Mutating an antibody Fv against a Streptomycetaceae FixH family protein

Target sequence, possibly one domain of the protein: MQLKLPYDTGGKEPGAKGTATLTVNPATTGGNQLTLVVAAADGKPVDVPETQLSFTLPDRDLGPLPVKLTKSGTGAWSGTAQLPLAGDWVAAVVVRSSDIDQDTETKQLTIG

Starting Fv: VH: EVQLQQSGPELVKPGASVKISCKASGYTFTGNAFNWMKQSPEKSLEWIGEILLNTGLTTDNQKFKAKATLTVDKSSSTAYMQLKSLTSEDSAVYYCARKLLLYWGQGTSVTVSS VL: DIVLTQSPASLAVSLGQRATISCRASESLSADTFQDLQWYQQKPGQPPKVLIYAKSKLFSGVPARFSGSGSGTDFSLNIHPVEEDDIAMYFCQQSRWFTTTFGGGTKLEIK

The site spans target strands bearing D8, E50, Q52, S54, T56, V90, A92, R96 and Q102 to T106, and loops bearing T9, G10, P49, D61, P64, P66 and S98 to D101. Binder residues are marked HC (heavy chain) or LC (light chain), and unmarked residues are the target's. Numbering is sequential along each chain.

All structures and effects of mutations here are computed, not measured. Each trial is compared with the parent sequence, the best design so far.

Trial 1 mutates LC Y to E at position 53 and LC R to Y at position 96. The framework tyrosine packs against D99 and I100, while the CDR3 arginine has no steady target contact. Predicted affinity decreases sharply. No reliable pose emerges. Glutamate beside D99 could be repelled, but either mutation may be responsible.

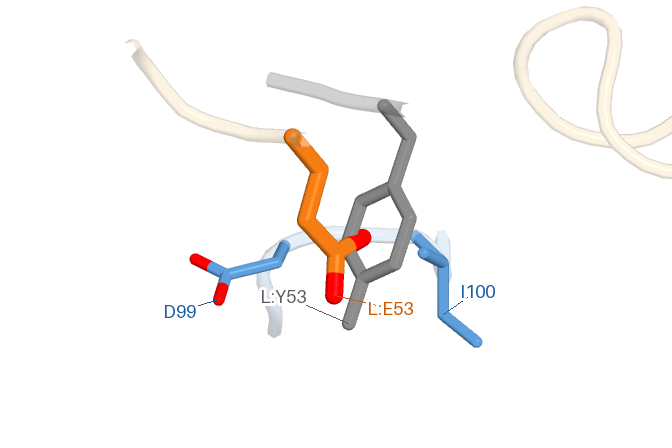
LC Y to E at position 53 near D99 and I100, with the old side chain gray, the new one orange and target residues blue. Only one of the repeated predictions is pictured each time, with dashes for its possible hydrogen bonds; a bond that most other predictions lack is treated as absent in the text.

Trial 2 mutates HC T to S at position 55, HC K to N at position 99 and LC K to N at position 57. The threonine grazes T106, and the lysines form salt bridges with D101 and D99 respectively. In the model, this appears to compromise binding. The serine still grazes T106, but both bridges vanish, suggesting that this acidic loop favors positive partners.

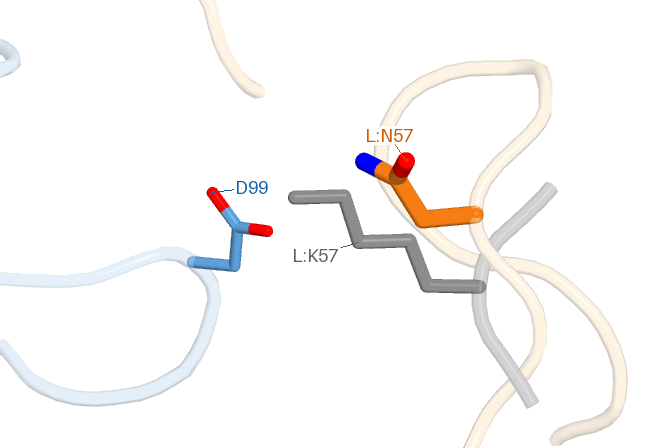
LC K to N at position 57, with D99.

Trial 3 mutates LC S to D at position 30, D to P at position 36 and W to F at position 97. The serine has no steady contact, the aspartate lies near like-charged E50, and the tryptophan rests on P66. The variant is predicted to bind worse. Only the phenylalanine reaches the target, brushing Q52. Lost P66 packing or a proline-distorted CDR1 could explain the decline.

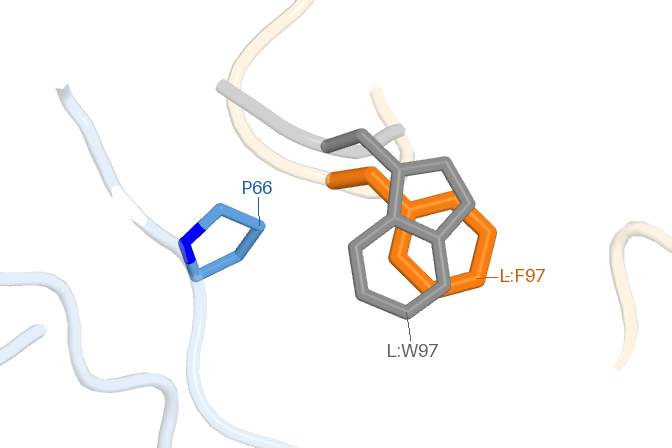
LC W to F at position 97, with P66.

Trial 4 mutates HC L to M at position 52 and L to I at position 100. The first leucine, in CDR2, packs on T104, and the second, in CDR3, on R96, I100 and Q102. The computed outcome is a loss. Methionine keeps T104, but isoleucine loses R96, and HC N32 loses its hydrogen bond to the T104 backbone. Shape may matter here as well as hydrophobicity.

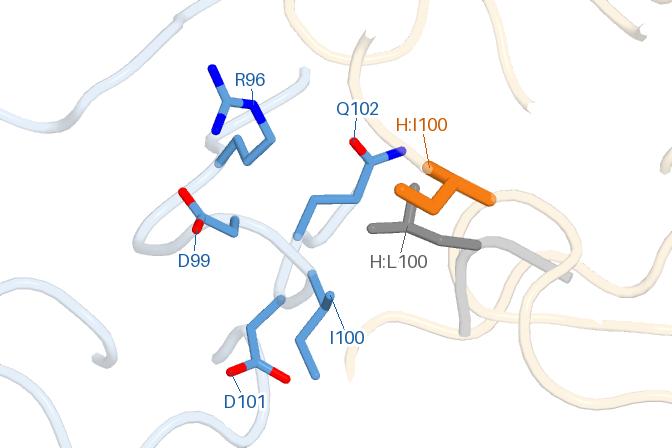
HC L to I at position 100, with R96, I100 and Q102.

Trial 5 mutates HC T to Q at position 30, HC T to L at position 55 and LC F to Y at position 98. The threonines meet G10 and, faintly, T106, while the phenylalanine covers Q52, L53, S54 and P66. Modelled binding should stay about the same. Glutamine loses G10, leucine packs on V90, T106 and K107, and tyrosine on S54 and P64. Gains and losses may cancel, and the parent stays.

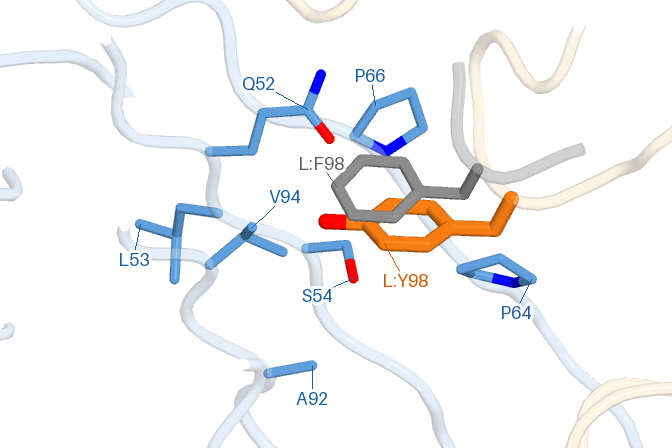
LC F to Y at position 98, with Q52, S54, P64 and P66.

Trial 6 mutates HC G to L at position 31, LC Y to R at position 53 and LC K to R at position 57. The glycine grazes D103, the tyrosine contacts D99 and I100, and the lysine pairs with D99. The binder may well bind less avidly, by prediction. LC R57 keeps the salt bridge, but LC R53 misses I100. HC L31 only brushes T9, and neighboring HC T30 leaves G10. Lost packing is a plausible cause.

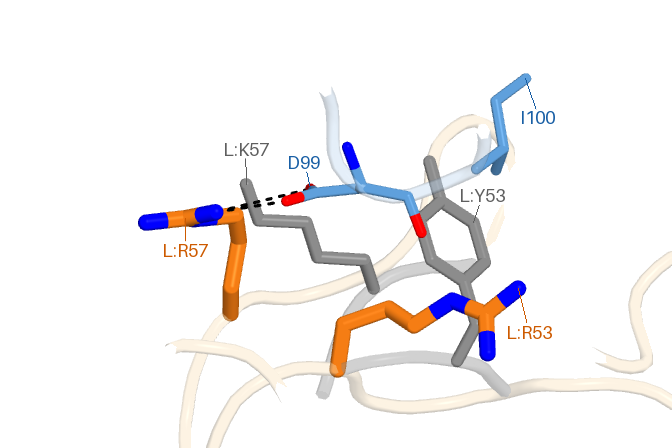
LC Y to R at position 53 and K to R at position 57, with D99 and I100.

Trial 7 mutates LC F to Q at position 98, replacing the CDR3 ring over Q52, L53, S54 and P66. Predicted affinity is roughly maintained. Glutamine only skims Q52, S54 and P64, so the ring seems dispensable despite its broad contact. The parent is kept.

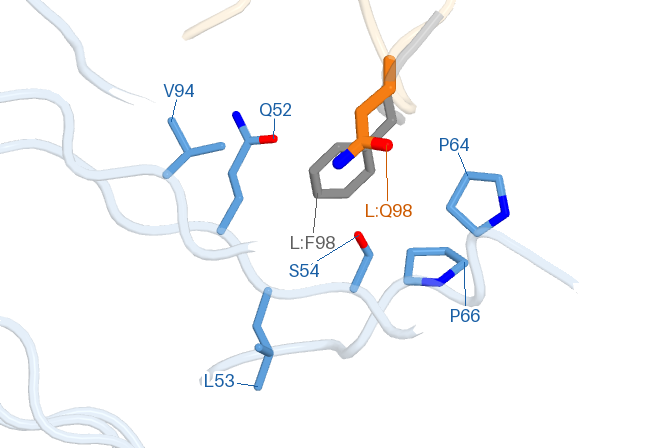
LC F to Q at position 98, with Q52, S54, P64 and P66.

Trial 8 mutates HC L to T at position 52, L to D at position 57 and T to Y at position 59. The first leucine packs on T104, the second grazes V90 and T106, and the threonine meets P64. These changes appear to reduce modelled binding. The pose shifts, threonine and tyrosine make only faint contacts, and the salt bridge from HC K65 to D61 breaks. The aspartate lands near E105, where repulsion may contribute.

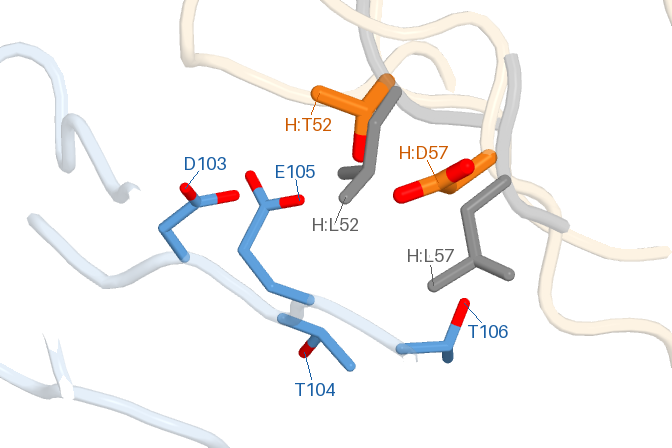
HC L to T at position 52 and L to D at position 57, with D103 to T106 and the old binder laid onto the new pose.

Trial 9 mutates HC T to S at position 55, which grazes T106, and LC T to V at position 33, which has no steady contact. This variant probably binds better, as computed, and becomes the parent sequence. Serine still grazes T106, and valine brushes P49 and E50. LC F34 gains E50 and LC F98 gains V94, though these modest changes do not clearly explain the improvement.

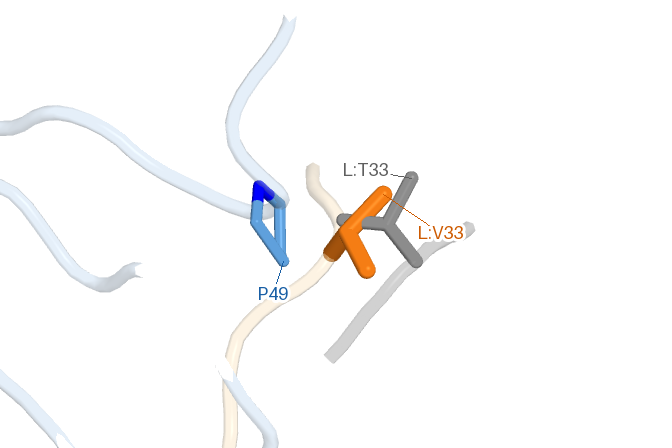
LC T to V at position 33, with P49.

Trial 10 mutates HC L to A at position 52, HC L to R at position 100 and LC F to Y at position 34. These pack respectively on T104, on I100 and Q102, and on E50 and Q52. The predicted outcome is a large loss. The pose shifts, alanine loses T104, and tyrosine retains only E50. Arginine hydrogen bonds to Q102 and the D99 backbone but approaches R96. Repulsion and lost packing may outweigh those bonds.

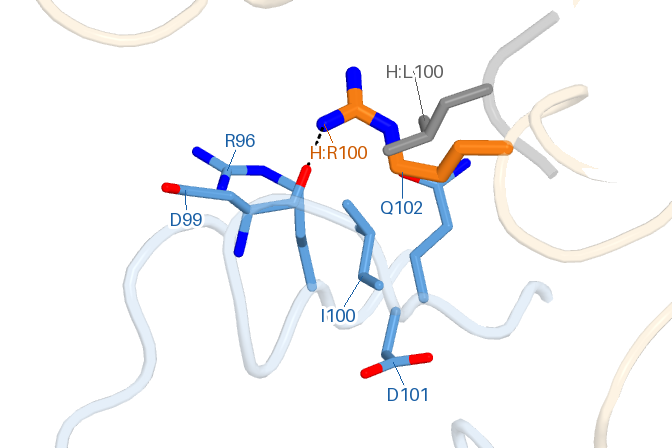
HC L to R at position 100, with R96, D99, I100 and Q102.

Trial 11 reverts LC V to T at position 33, where valine brushes P49 and E50. Computed binding should persist about unchanged. Threonine makes no steady contact, and HC N32 gains a hydrogen bond to D103. This points to HC S55 as the likelier source of the trial 9 gain. The parent keeps valine.

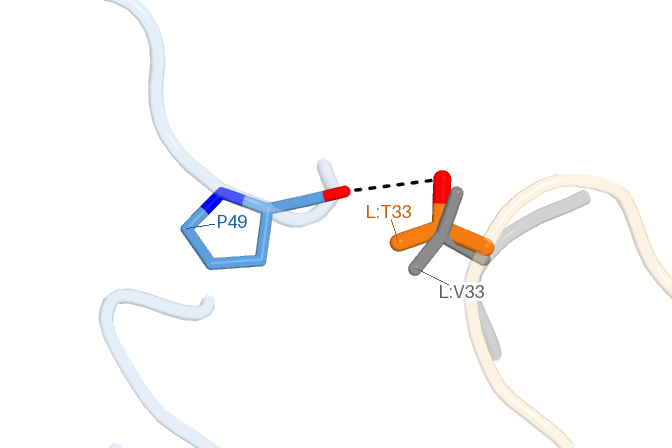
LC V to T at position 33, with P49.

Trial 12 mutates HC L to Y at position 52, against T104. The binder is predicted to bind far less avidly. Tyrosine still packs on T104 and HC N54 gains a hydrogen bond to E105, but HC T30 and HC N32 lose theirs to the backbones of G10 and T104. The larger ring may displace nearby CDR1.

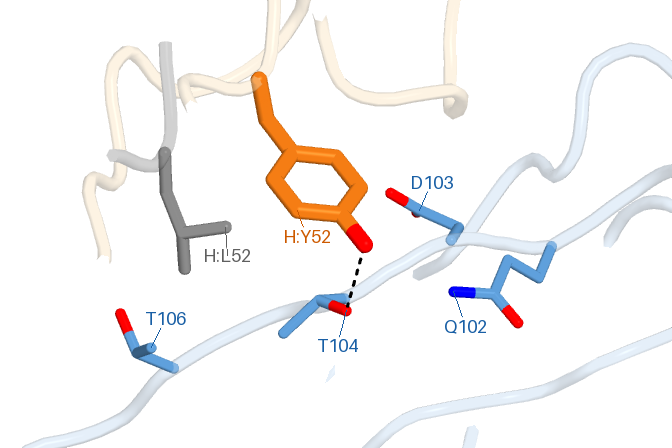
HC L to Y at position 52, with Q102 to T104 and T106.

Trial 13 mutates HC L to F at position 57, a CDR2 residue resting on V90. Predicted affinity increases, making this the parent sequence. The ring covers T56, V90 and T106, whose methyl groups plausibly suit a broad nonpolar partner. The gain comes despite HC T30 losing its bond to G10.

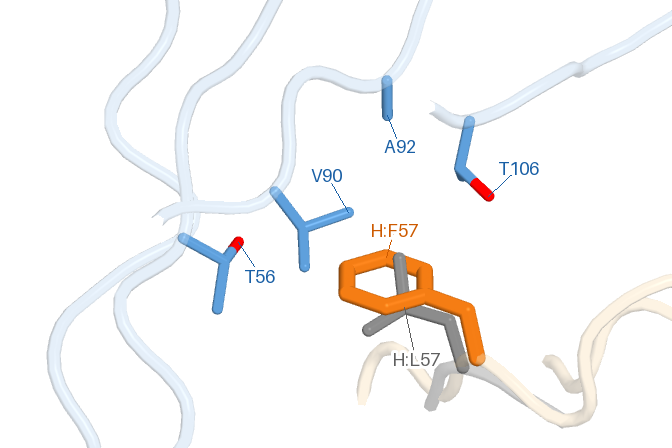
HC L to F at position 57, with T56, V90, A92 and T106.

Trial 14 mutates HC L to F at position 52, LC F to D at position 34 and LC Q to Y at position 35. The leucine packs on T104, the phenylalanine on P49 and R96, and the glutamine skims E50 and R96. This appears to compromise modelled binding severely. HC F52 keeps T104 and LC Y35 packs on R96, but LC D34 loses contact. Both that loss and another ring at HC position 52 are suspects.

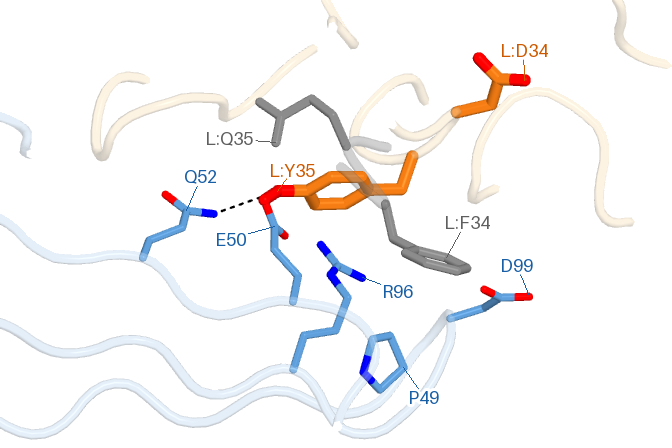
LC Q to Y at position 35 and F to D at position 34, with P49, E50 and R96.

Trial 15 mutates HC F to L at position 57 and LC D to Y at position 36. The phenylalanine covers T56, V90 and T106, and the aspartate now forms a salt bridge with R96. The variant is expected to bind much worse. Leucine retains only T56, while tyrosine packs and hydrogen bonds with E50. Losing the bridge probably compounds the reversal of trial 13.

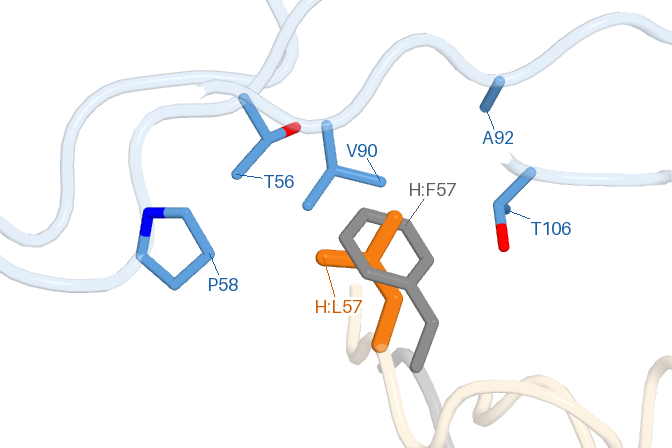
HC F to L at position 57, with T56, V90 and T106.

Trial 16 mutates LC S to K at position 30, A to S at position 31 and D to T at position 32. Of these CDR1 residues, only the aspartate reaches the target, grazing P49. The computed outcome is an improvement, and all three enter the parent sequence. Lysine makes no steady contact, serine brushes E50, and threonine brushes E50 and Q52. The LC V33 backbone now hydrogen bonds to E50, and LC F34 gains S98 and D99. A less negative loop may settle better beside E50, though no mutation is isolated.

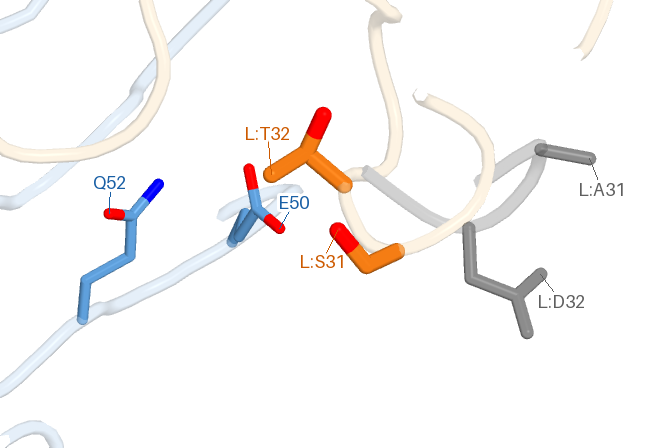
LC D to T at position 32 and A to S at position 31, with E50 and Q52 and the old binder laid onto the new pose.

Trial 17 mutates LC F to I at position 34, which packs on P49, R96, S98 and D99. Predicted binding should hold about steady. Isoleucine keeps R96 and its backbone hydrogen bonds to E50, perhaps offsetting the lost packing. The parent is retained.

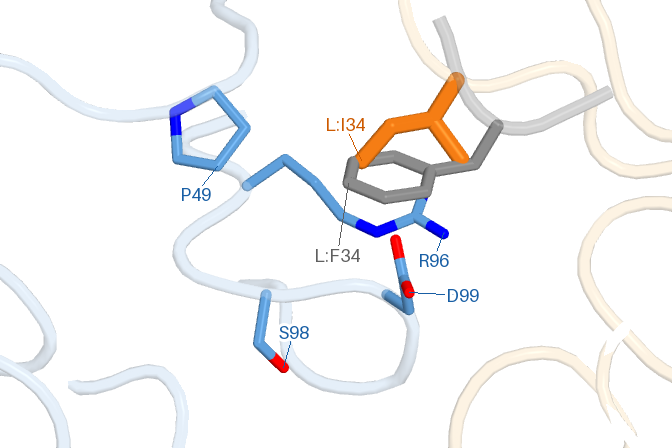
LC F to I at position 34, with P49, R96, S98 and D99.

The best design is that of trial 16, which carries the mutations of trials 9 and 13 as well. Its modelled interface is confident, and it is predicted to bind far better than the starting Fv.

Final Fv: VH: EVQLQQSGPELVKPGASVKISCKASGYTFTGNAFNWMKQSPEKSLEWIGEILLNSGFTTDNQKFKAKATLTVDKSSSTAYMQLKSLTSEDSAVYYCARKLLLYWGQGTSVTVSS VL: DIVLTQSPASLAVSLGQRATISCRASESLKSTVFQDLQWYQQKPGQPPKVLIYAKSKLFSGVPARFSGSGSGTDFSLNIHPVEEDDIAMYFCQQSRWFTTTFGGGTKLEIK

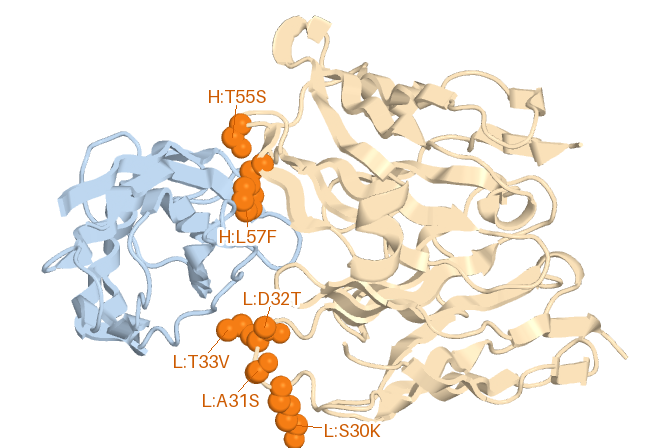
The final complex, with the target pale blue, the binder pale orange and side chains that differ from the start as orange spheres.

For this target, the predictions favor an aromatic ring at HC position 57 over T56, V90 and T106, and leucine at HC position 52 against T104. Around these, small polar residues supply hydrogen bonds: HC T30 to D8 and G10, HC N32 to D103 through E105, and HC S55 to T106. The acidic loop appears to want positive charges, HC K99 for D101 and LC K57 for D99, with HC L100, HC L102 and LC Y53 packed around I100. LC D36 pairs with R96, HC K65 with D61, and LC W97 covers P66. Near E50, a less acidic LC CDR1 is favored, with phenylalanine or isoleucine at position 34. LC positions 33 and 98 look tolerant.

The clearest thing to avoid is tyrosine at HC position 52, and every other replacement there also occurs in a poorer design. With less certainty, since the mutations come in groups, the predictions disfavor removing the salt bridges, uncovering I100 or P66, and placing like charges beside D99, E105 or R96.